# Binding an arginine-rich face of ribosomal protein bS20

How does a binder recognize a surface crowded with positive charge? Carboxylates can pair with arginine and lysine, but water competes for both partners, and burying a charge has a cost. Each position therefore poses a choice between charge pairing, hydrogen bonding and nonpolar contact.

The target is small ribosomal subunit protein bS20 from Planctomycetota: MPNSNSATKRLRQNVTRRDRNRAVKSDLRTQLRKVHAAVAAGDVATAEAEFIVVAKKLDQAGSSKIMHRNTASRTKSRLQKAIKAVKQKAAQ

The starting design is an 82-residue helical minibinder: PPEPFDEENVENMMDAILDFKEMVKEEGNLEIALAMQGPEAEDELVDYGMSPKDAKAILKKADKMSPEEIRAYLEELLAKNQ

Predicted starting complex, target first:
């Protein structure tokens, strides 16, 4: 049985890291839903407040490789565009 | 640029697809989930090495696929891209 403690430890670390990443991504999904719901409701104040929270979480996820950094960046850009459209409509 | 299509990124794709599948269940409607967060899910799959065509196809089908079926699909794509 030549399976060393180091090899077993690495396998366990990969599974544990994946589980933690899934929890972070589930939280991100929830926060993204809040922004999308506020945009759909035309609630600019809520959309902007929730965007600040999710933007920080997206940056952290991209930085820690929980999410691809390009995905995090494009997601932020899409949310900013959607909020801008709601703000422009509200200003009419 | 997109990452190579490899075994580590297959696991990342699995996670992204399962997360989207859960979102469809929460919304109760595939079309709403696609409209709201489909582009983000597609981007993540593409960033991990999936073609845009394949990413769109799997996101439309994942709601009706078991996790085992999704993995089989990804492993087939992995073999094709080797």
């Amino acid at each position: 049985m030549p399976n060393s403690n180091s090899a077993t430890k690495r396998l366990r670390q990969n599974v544990t890291r994946r589980d933690r990443n899934r929890a972070v991504k589930s939280d991100l999904r929830t926060q993204l839903r809040k922004v999308h719901a506020a945009v759909a409701a035309g609630d600019v104040a809520t959309a902007e407040a929730e965007f600040i929270v999710v933007a920080k979480k997206l940056d952290q996820a991209g930085s820690s490789k929980i999410m691809h950094r390009n995905t995090a960046s494009r997601t932020k850009s899409r949310l900013q565009k959607a909020i801008k459209a709601v703000k422009q409509k509200a200003a009419q | 640029p997109p990452e190579p299509f490899d075994e580590e990124n297959v696991e990342n794709m699995m996670d992204a697809i399962l997360d989207f599948k859960e979102m469809v269940k929460e919304e109760g409607n595939l079309e709403i989930a696609l409209a709201m967060q489909g582009p983000e899910a597609e981007d993540e799959l593409v960033d991990y090495g999936m073609s845009p065509k394949d990413a769109k196809a799997i996101l439309k089908k994942a709601d009706k696929m078991s996790p085992e079926e999704i993995r089989a699909y990804l492993e087939e794509l992995l073999a094709k891209n080797q």

Every structure and every effect on binding described here comes from computation, not from measurement. Each step modifies the running best, and its replacements carry forward only if the design ranks better.

## The acidic face of binder helix 1

Problem 1: What does Glu11→Asn + Glu26→Arg + Glu27→Gln do? Binder Glu11 forms a salt bridge with target Arg18, Glu26 with Arg29 and Arg33, and Glu27 with Arg33.

Solution: The design ranks worse, and its placement on the target is uncertain. Removing three acids and putting a positive charge near arginines probably spoils the charge match.

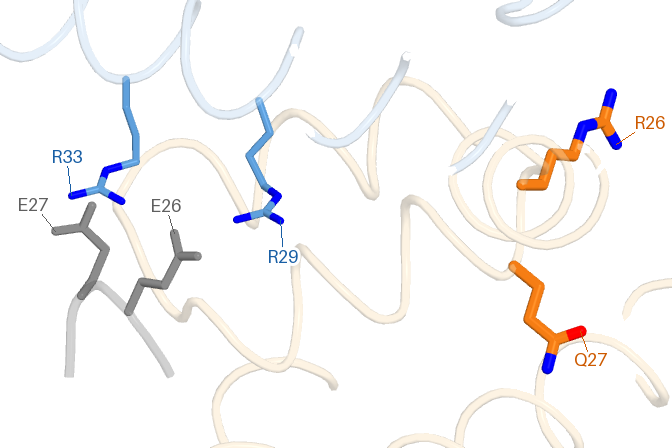
Glu26→Arg + Glu27→Gln, laid onto the earlier pose near target Arg29 and Arg33, with old side chains gray, new ones orange and target residues blue. Dashes in these pictures mark polar contacts in a single prediction; the discussion ignores those that don't recur across predictions.

## Along binder helix 2

Problem 2: How does Gln37→Phe + Glu40→Asp + Tyr48→Leu fare? The old residues touch target Leu32, Thr75 and His68, respectively, and Tyr48 also hydrogen-bonds to the His68 backbone.

Solution: It ranks about the same, so the starting design stays. No reliable arrangement emerges, and opposing effects could be cancelling.

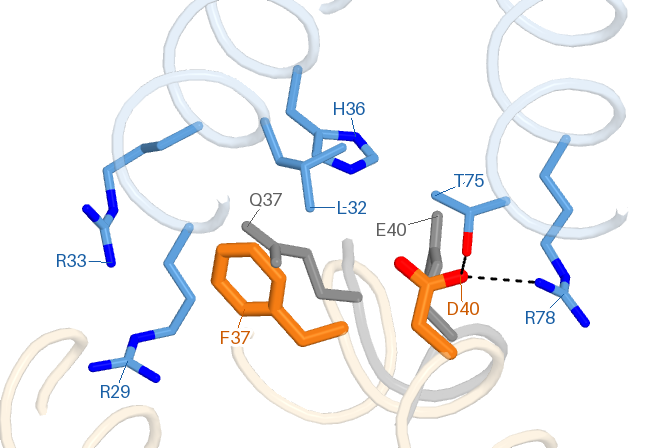
Gln37→Phe + Glu40→Asp near target Leu32, Arg33 and Thr75.

Problem 3: What about Glu40→Asp + Glu44→Tyr? Binder Glu40 rests on target Thr75, while Glu44 pairs with target Lys25 and touches Thr71.

Solution: The modelled interaction gets weaker. Tyrosine may fit poorly, but the geometry is too uncertain to tell.

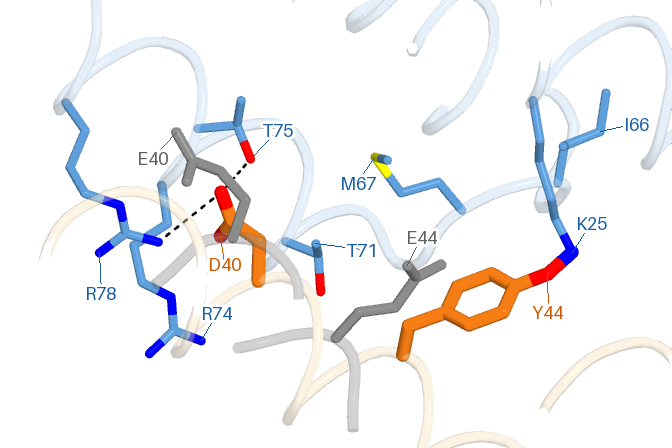
Glu40→Asp + Glu44→Tyr near target Lys25, Thr71 and Thr75.

Problem 4: What follows from Met14→Leu + Glu44→Asn? Binder Met14 has no consistent partner, and Glu44 still meets target Lys25 and Thr71.

Solution: This ranks better and becomes the running best. Asn44 gives up the salt bridge but hydrogen-bonds to target Thr71 and the His68 backbone. A short, neutral amide seems to suit these polar groups, although Leu14, still without a lasting contact, could contribute indirectly.

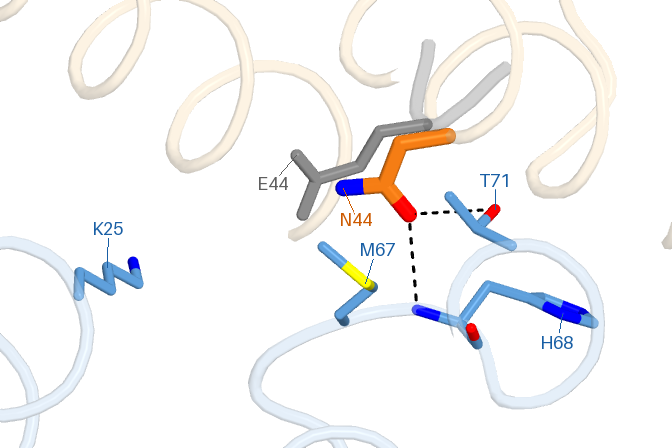
Glu44→Asn beside target Lys25, His68 and Thr71.

Problem 5: What does Glu40→Met do alone? Binder Glu40 now hydrogen-bonds to target His36, touches Thr75 and pairs with Arg78.

Solution: The modelled interaction gets stronger, and Met40 is kept. It lies against target Leu32 and Thr75, suggesting that a flexible nonpolar chain is worth more here than a salt bridge.

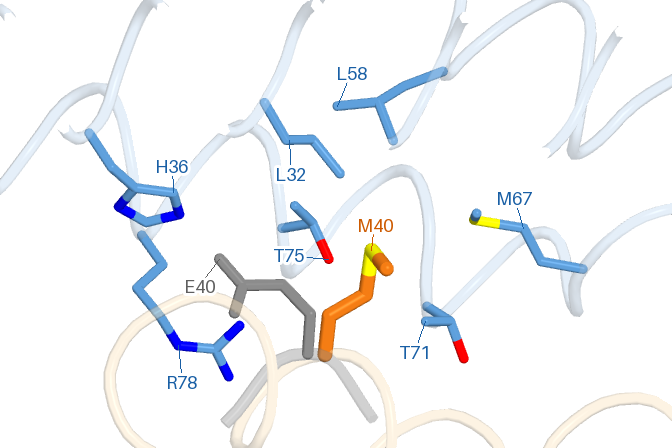
Glu40→Met among target Leu32, His36, Thr75 and Arg78.

Problem 6: How does the design respond to Met23→Asp + Met40→Gln? Met23, on helix 1, leans on target Arg29, and Met40 on Leu32 and Thr75.

Solution: It ranks far worse, with no dependable pose. Glutamine is about methionine's size, so polarity beside target Leu32 is a plausible cause, but Asp23 may share the blame.

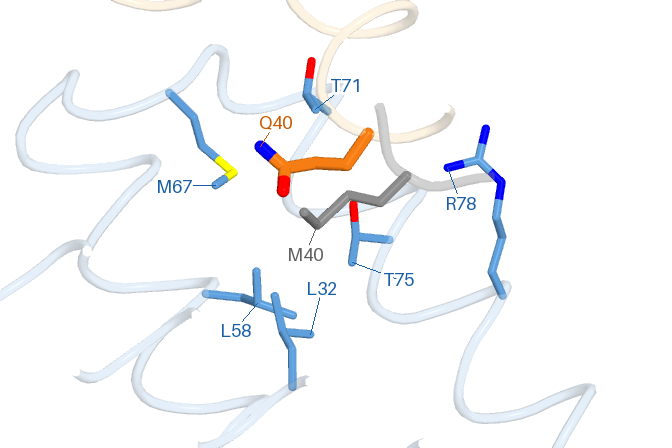
Met40→Gln near target Leu32, Met67 and Thr75.

## Around target His68, Thr71 and Arg74

Problem 7: What happens with Glu26→Leu + Asp47→Gly? Binder Glu26 bridges target Arg29 and Arg33. Binder Asp47 touches target His68, pairs with Arg74 and hydrogen-bonds to Thr71's side chain and backbone.

Solution: The pair is predicted to be very harmful. Leu26 only grazes Arg29, and Gly47 offers just a backbone hydrogen bond to His68. New salt bridges from binder Asp15 and Asp19 to target Lys25 apparently cannot compensate, and glycine may also loosen the helix.

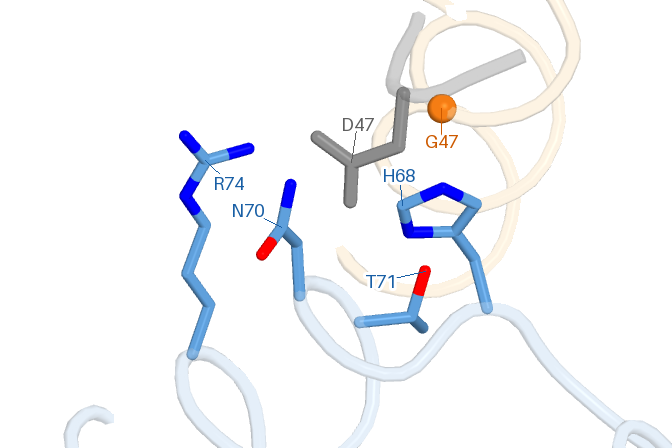
Asp47→Gly beside target His68, Thr71 and Arg74.

Problem 8: What if Met40→Glu + Asn44→Glu restores two original acids? Met40 contacts target Leu32 and Thr75, while Asn44 touches target Met67 and hydrogen-bonds to His68 and Thr71.

Solution: The modelled interaction gets much weaker, and the binder's position is unclear. Leu14 remains, so it is insufficient by itself. This patch seems to prefer neutral side chains despite the target's overall charge.

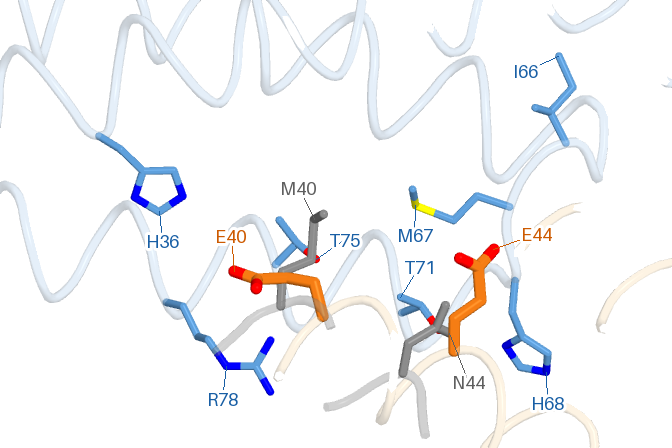
Met40→Glu + Asn44→Glu near target His68, Thr71 and Thr75.

Problem 9: Where does Glu3→Ser + Asp43→Leu lead? Glu3, in a binder loop, touches and hydrogen-bonds to target His68; Asp43 pairs with target Arg74 and Arg78.

Solution: The variant ranks far worse. Ser3 keeps a hydrogen bond, but Leu43 rests against both arginines without balancing their charge, and binder Pro39 loses contact with Arg78. The missing salt bridges are the likeliest cause.

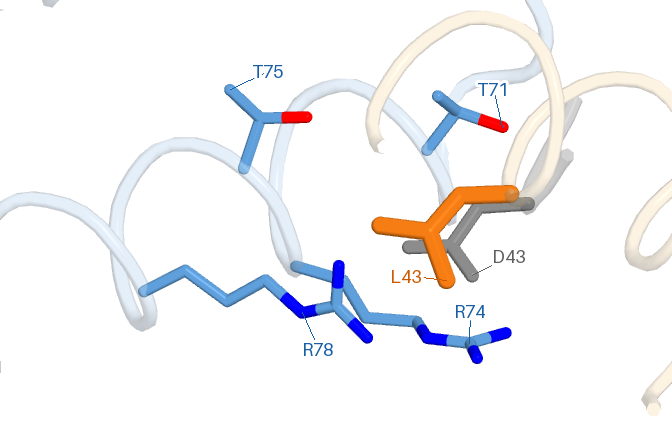
Asp43→Leu beside target Arg74 and Arg78.

Problem 10: What comes of Glu3→Ser + Glu26→Asp + Asp47→Tyr? On the target, Glu3 engages His68, Glu26 reaches Arg29 and Arg33, and Asp47 links His68, Thr71 and Arg74.

Solution: Together they are predicted to be harmful. Ser3 loses steady contact, and the shorter Asp26 pairs only with Arg29. Tyr47 covers Asp47's former partners and target Asn70, but that contact probably cannot replace the lost polar bonds.

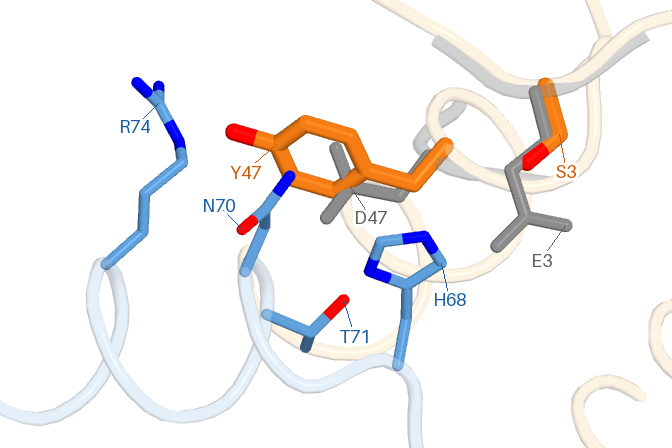
Glu3→Ser + Asp47→Tyr near target His68, Asn70, Thr71 and Arg74.

Problem 11: And Gln37→Glu + Asp47→Trp? Binder Gln37 touches target Leu32 and hydrogen-bonds to the Arg29 backbone; Asp47 has the same partners as before.

Solution: This ranks worse. Glu37 keeps Leu32 and hydrogen-bonds to target His36, while Trp47 lies on target His68 and Asn70. Losing the bonds to Thr71 and Arg74 again looks costly, though no step changes Asp47 alone.

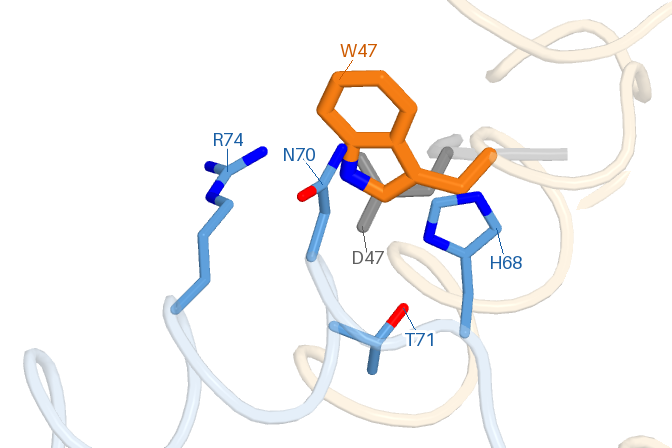
Asp47→Trp beside target His68, Asn70, Thr71 and Arg74.

## Along the target's N-terminal helical stretch

Problem 12: What is the effect of Glu11→Asp + Gln37→Phe? In the running best, Glu11 has no regular partner, and Gln37 meets target Arg29 and Leu32.

Solution: The pair is predicted to be helpful and carries forward. Phe37 settles against target Leu32 and Arg33, while Asp11 remains unengaged. Binder Asp15 and Asp19 gain salt bridges to target Lys25, with Asp19 leaving Arg29. The ring plausibly suits leucine and arginine's hydrocarbon stem, yet it brings no net gain in step 2, so context or Asp11 may matter.

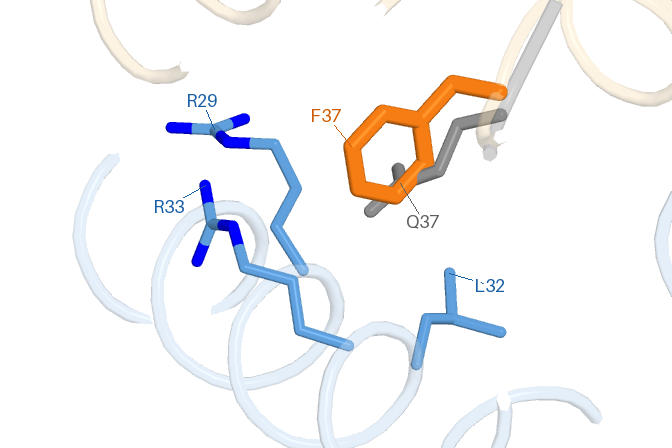
Gln37→Phe near target Arg29, Leu32 and Arg33.

Problem 13: How does Met36→Leu + Tyr48→Trp + Arg71→Leu compare? Binder Met36 contacts target Arg33 and His36, and Tyr48 touches and hydrogen-bonds to target His68. Arg71, on binder helix 4, has no persistent contact.

Solution: The modelled interaction gets stronger, and all three stay. Leu36 holds His36, Trp48 touches His68 without the hydrogen bond, and binder Leu71 meets target Ala7, Arg10 and Leu11. Exchanging a positive charge for nonpolar contact is a likely benefit, though its share is not isolated.

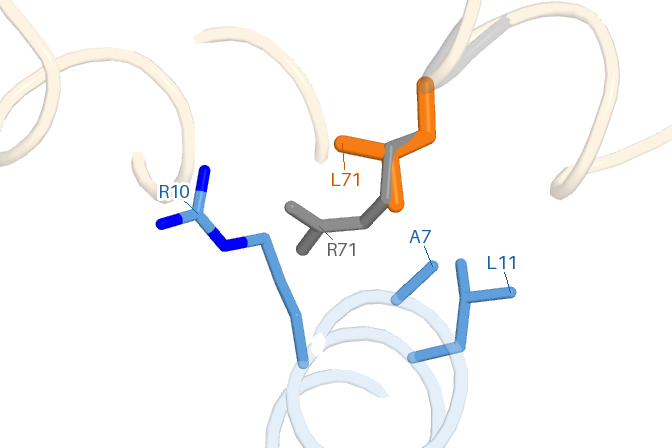
Arg71→Leu near target Ala7, Arg10 and Leu11, with the old binder laid onto the new pose.

Problem 14: What does Glu7→Gln + Met40→Thr bring? Binder Glu7 now pairs with target Arg10, and Met40 rests on target Leu32.

Solution: It ranks far worse. Gln7 only brushes Arg10, and Thr40 loses Leu32, merely skimming target Thr71, Thr75 and Arg78. Both lost charge and shorter reach could contribute.

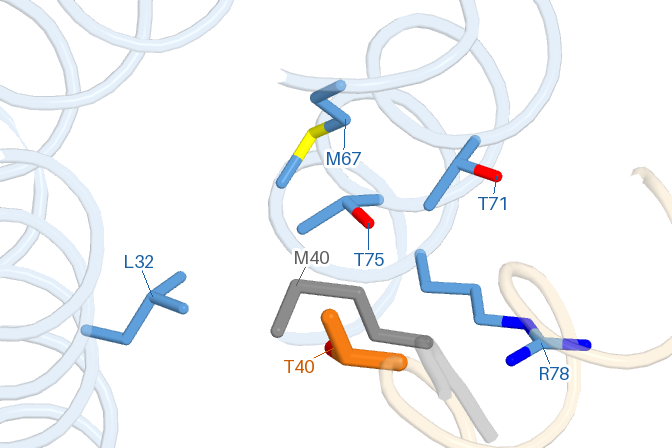
Met40→Thr among target Leu32, Thr71, Thr75 and Arg78.

Problem 15: What should we expect from Asp15→Trp + Leu36→Ser? Binder Asp15 pairs with target Arg18 and Lys25; Leu36 touches target His36 and hydrogen-bonds to it through the backbone.

Solution: The modelled interaction weakens sharply. Trp15 spreads across target Arg17, Arg18, Asn21, Lys25 and Ile66, while Ser36 loses steady contact. Broad coverage apparently cannot repay the lost salt bridges and His36 contact.

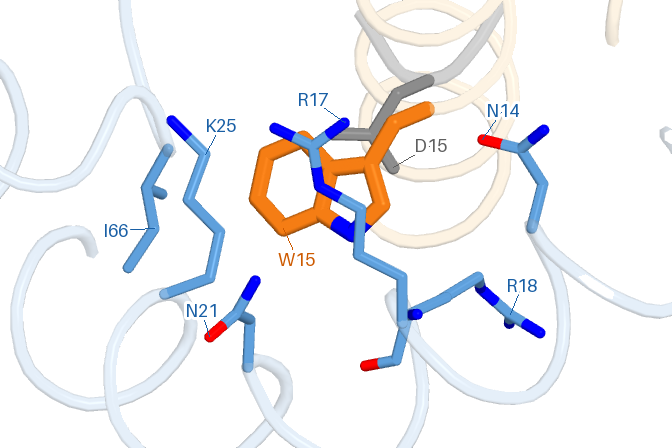
Asp15→Trp near target Arg17, Arg18, Asn21, Lys25 and Ile66.

Problem 16: How does Leu18→Val + Asp19→Leu + Leu36→Glu turn out? Binder Leu18 touches target Arg18, Asp19 pairs with target Arg18 and Lys25, and Leu36 meets target His36.

Solution: The combination is predicted to be very harmful. Val18 falls out of contact, Leu19 touches target Lys25 and Arg29 without charge pairing, and Glu36 stays on His36 but loses the backbone hydrogen bond. Any of these could matter.

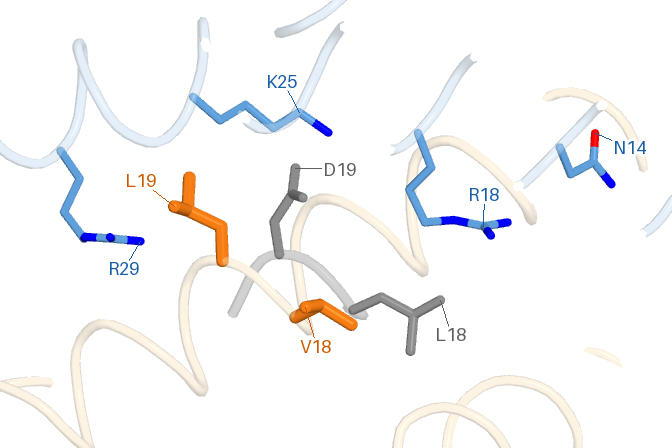
Leu18→Val + Asp19→Leu near target Arg18, Lys25 and Arg29.

## The whole interface

The overall best comes from step 13 and ranks far better than the start, with a confidently predicted interface. It carries Glu11→Asp + Met14→Leu + Met36→Leu + Gln37→Phe + Glu40→Met + Glu44→Asn + Tyr48→Trp + Arg71→Leu.

Its sequence is: PPEPFDEENVDNMLDAILDFKEMVKEEGNLEIALALFGPMAEDNLVDWGMSPKDAKAILKKADKMSPEEILAYLEELLAKNQ

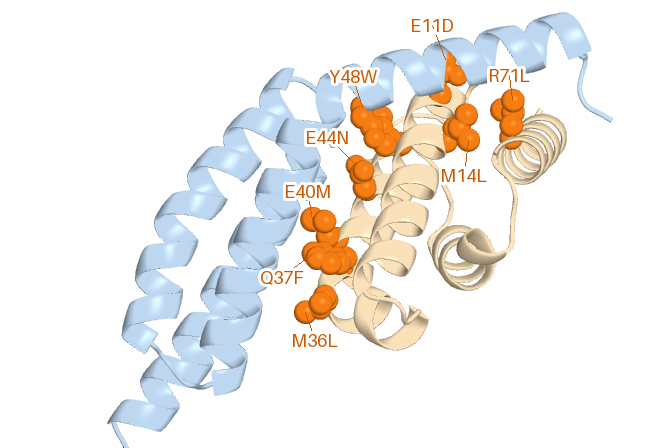
The final complex, with the target pale blue, the binder pale orange and side chains that differ from the start as orange spheres.

What does this target want? The predictions favor acids where they meet its basic residues directly: binder Glu7 at Arg10, Asp15 and Asp19 at Arg18 and Lys25, Glu26 at Arg29 and Arg33, Asp43 at Arg74 and Arg78, and Asp47 at Arg74, with hydrogen bonds to Thr71.

Elsewhere they favor neutral side chains. The clearest case is the long, nonpolar Met40 against target Leu32. Combined replacements also support a small amide at binder position 44 beside target His68 and Thr71, an aromatic ring at 37 over Leu32 and Arg33, and leucines at 36 and 71 against His36 and Leu11, respectively.

The predictions disfavor trading paired acids for hydrophobic bulk, putting polar residues at 36 or 40, and restoring acids at 40 and 44 simply because the target is positive.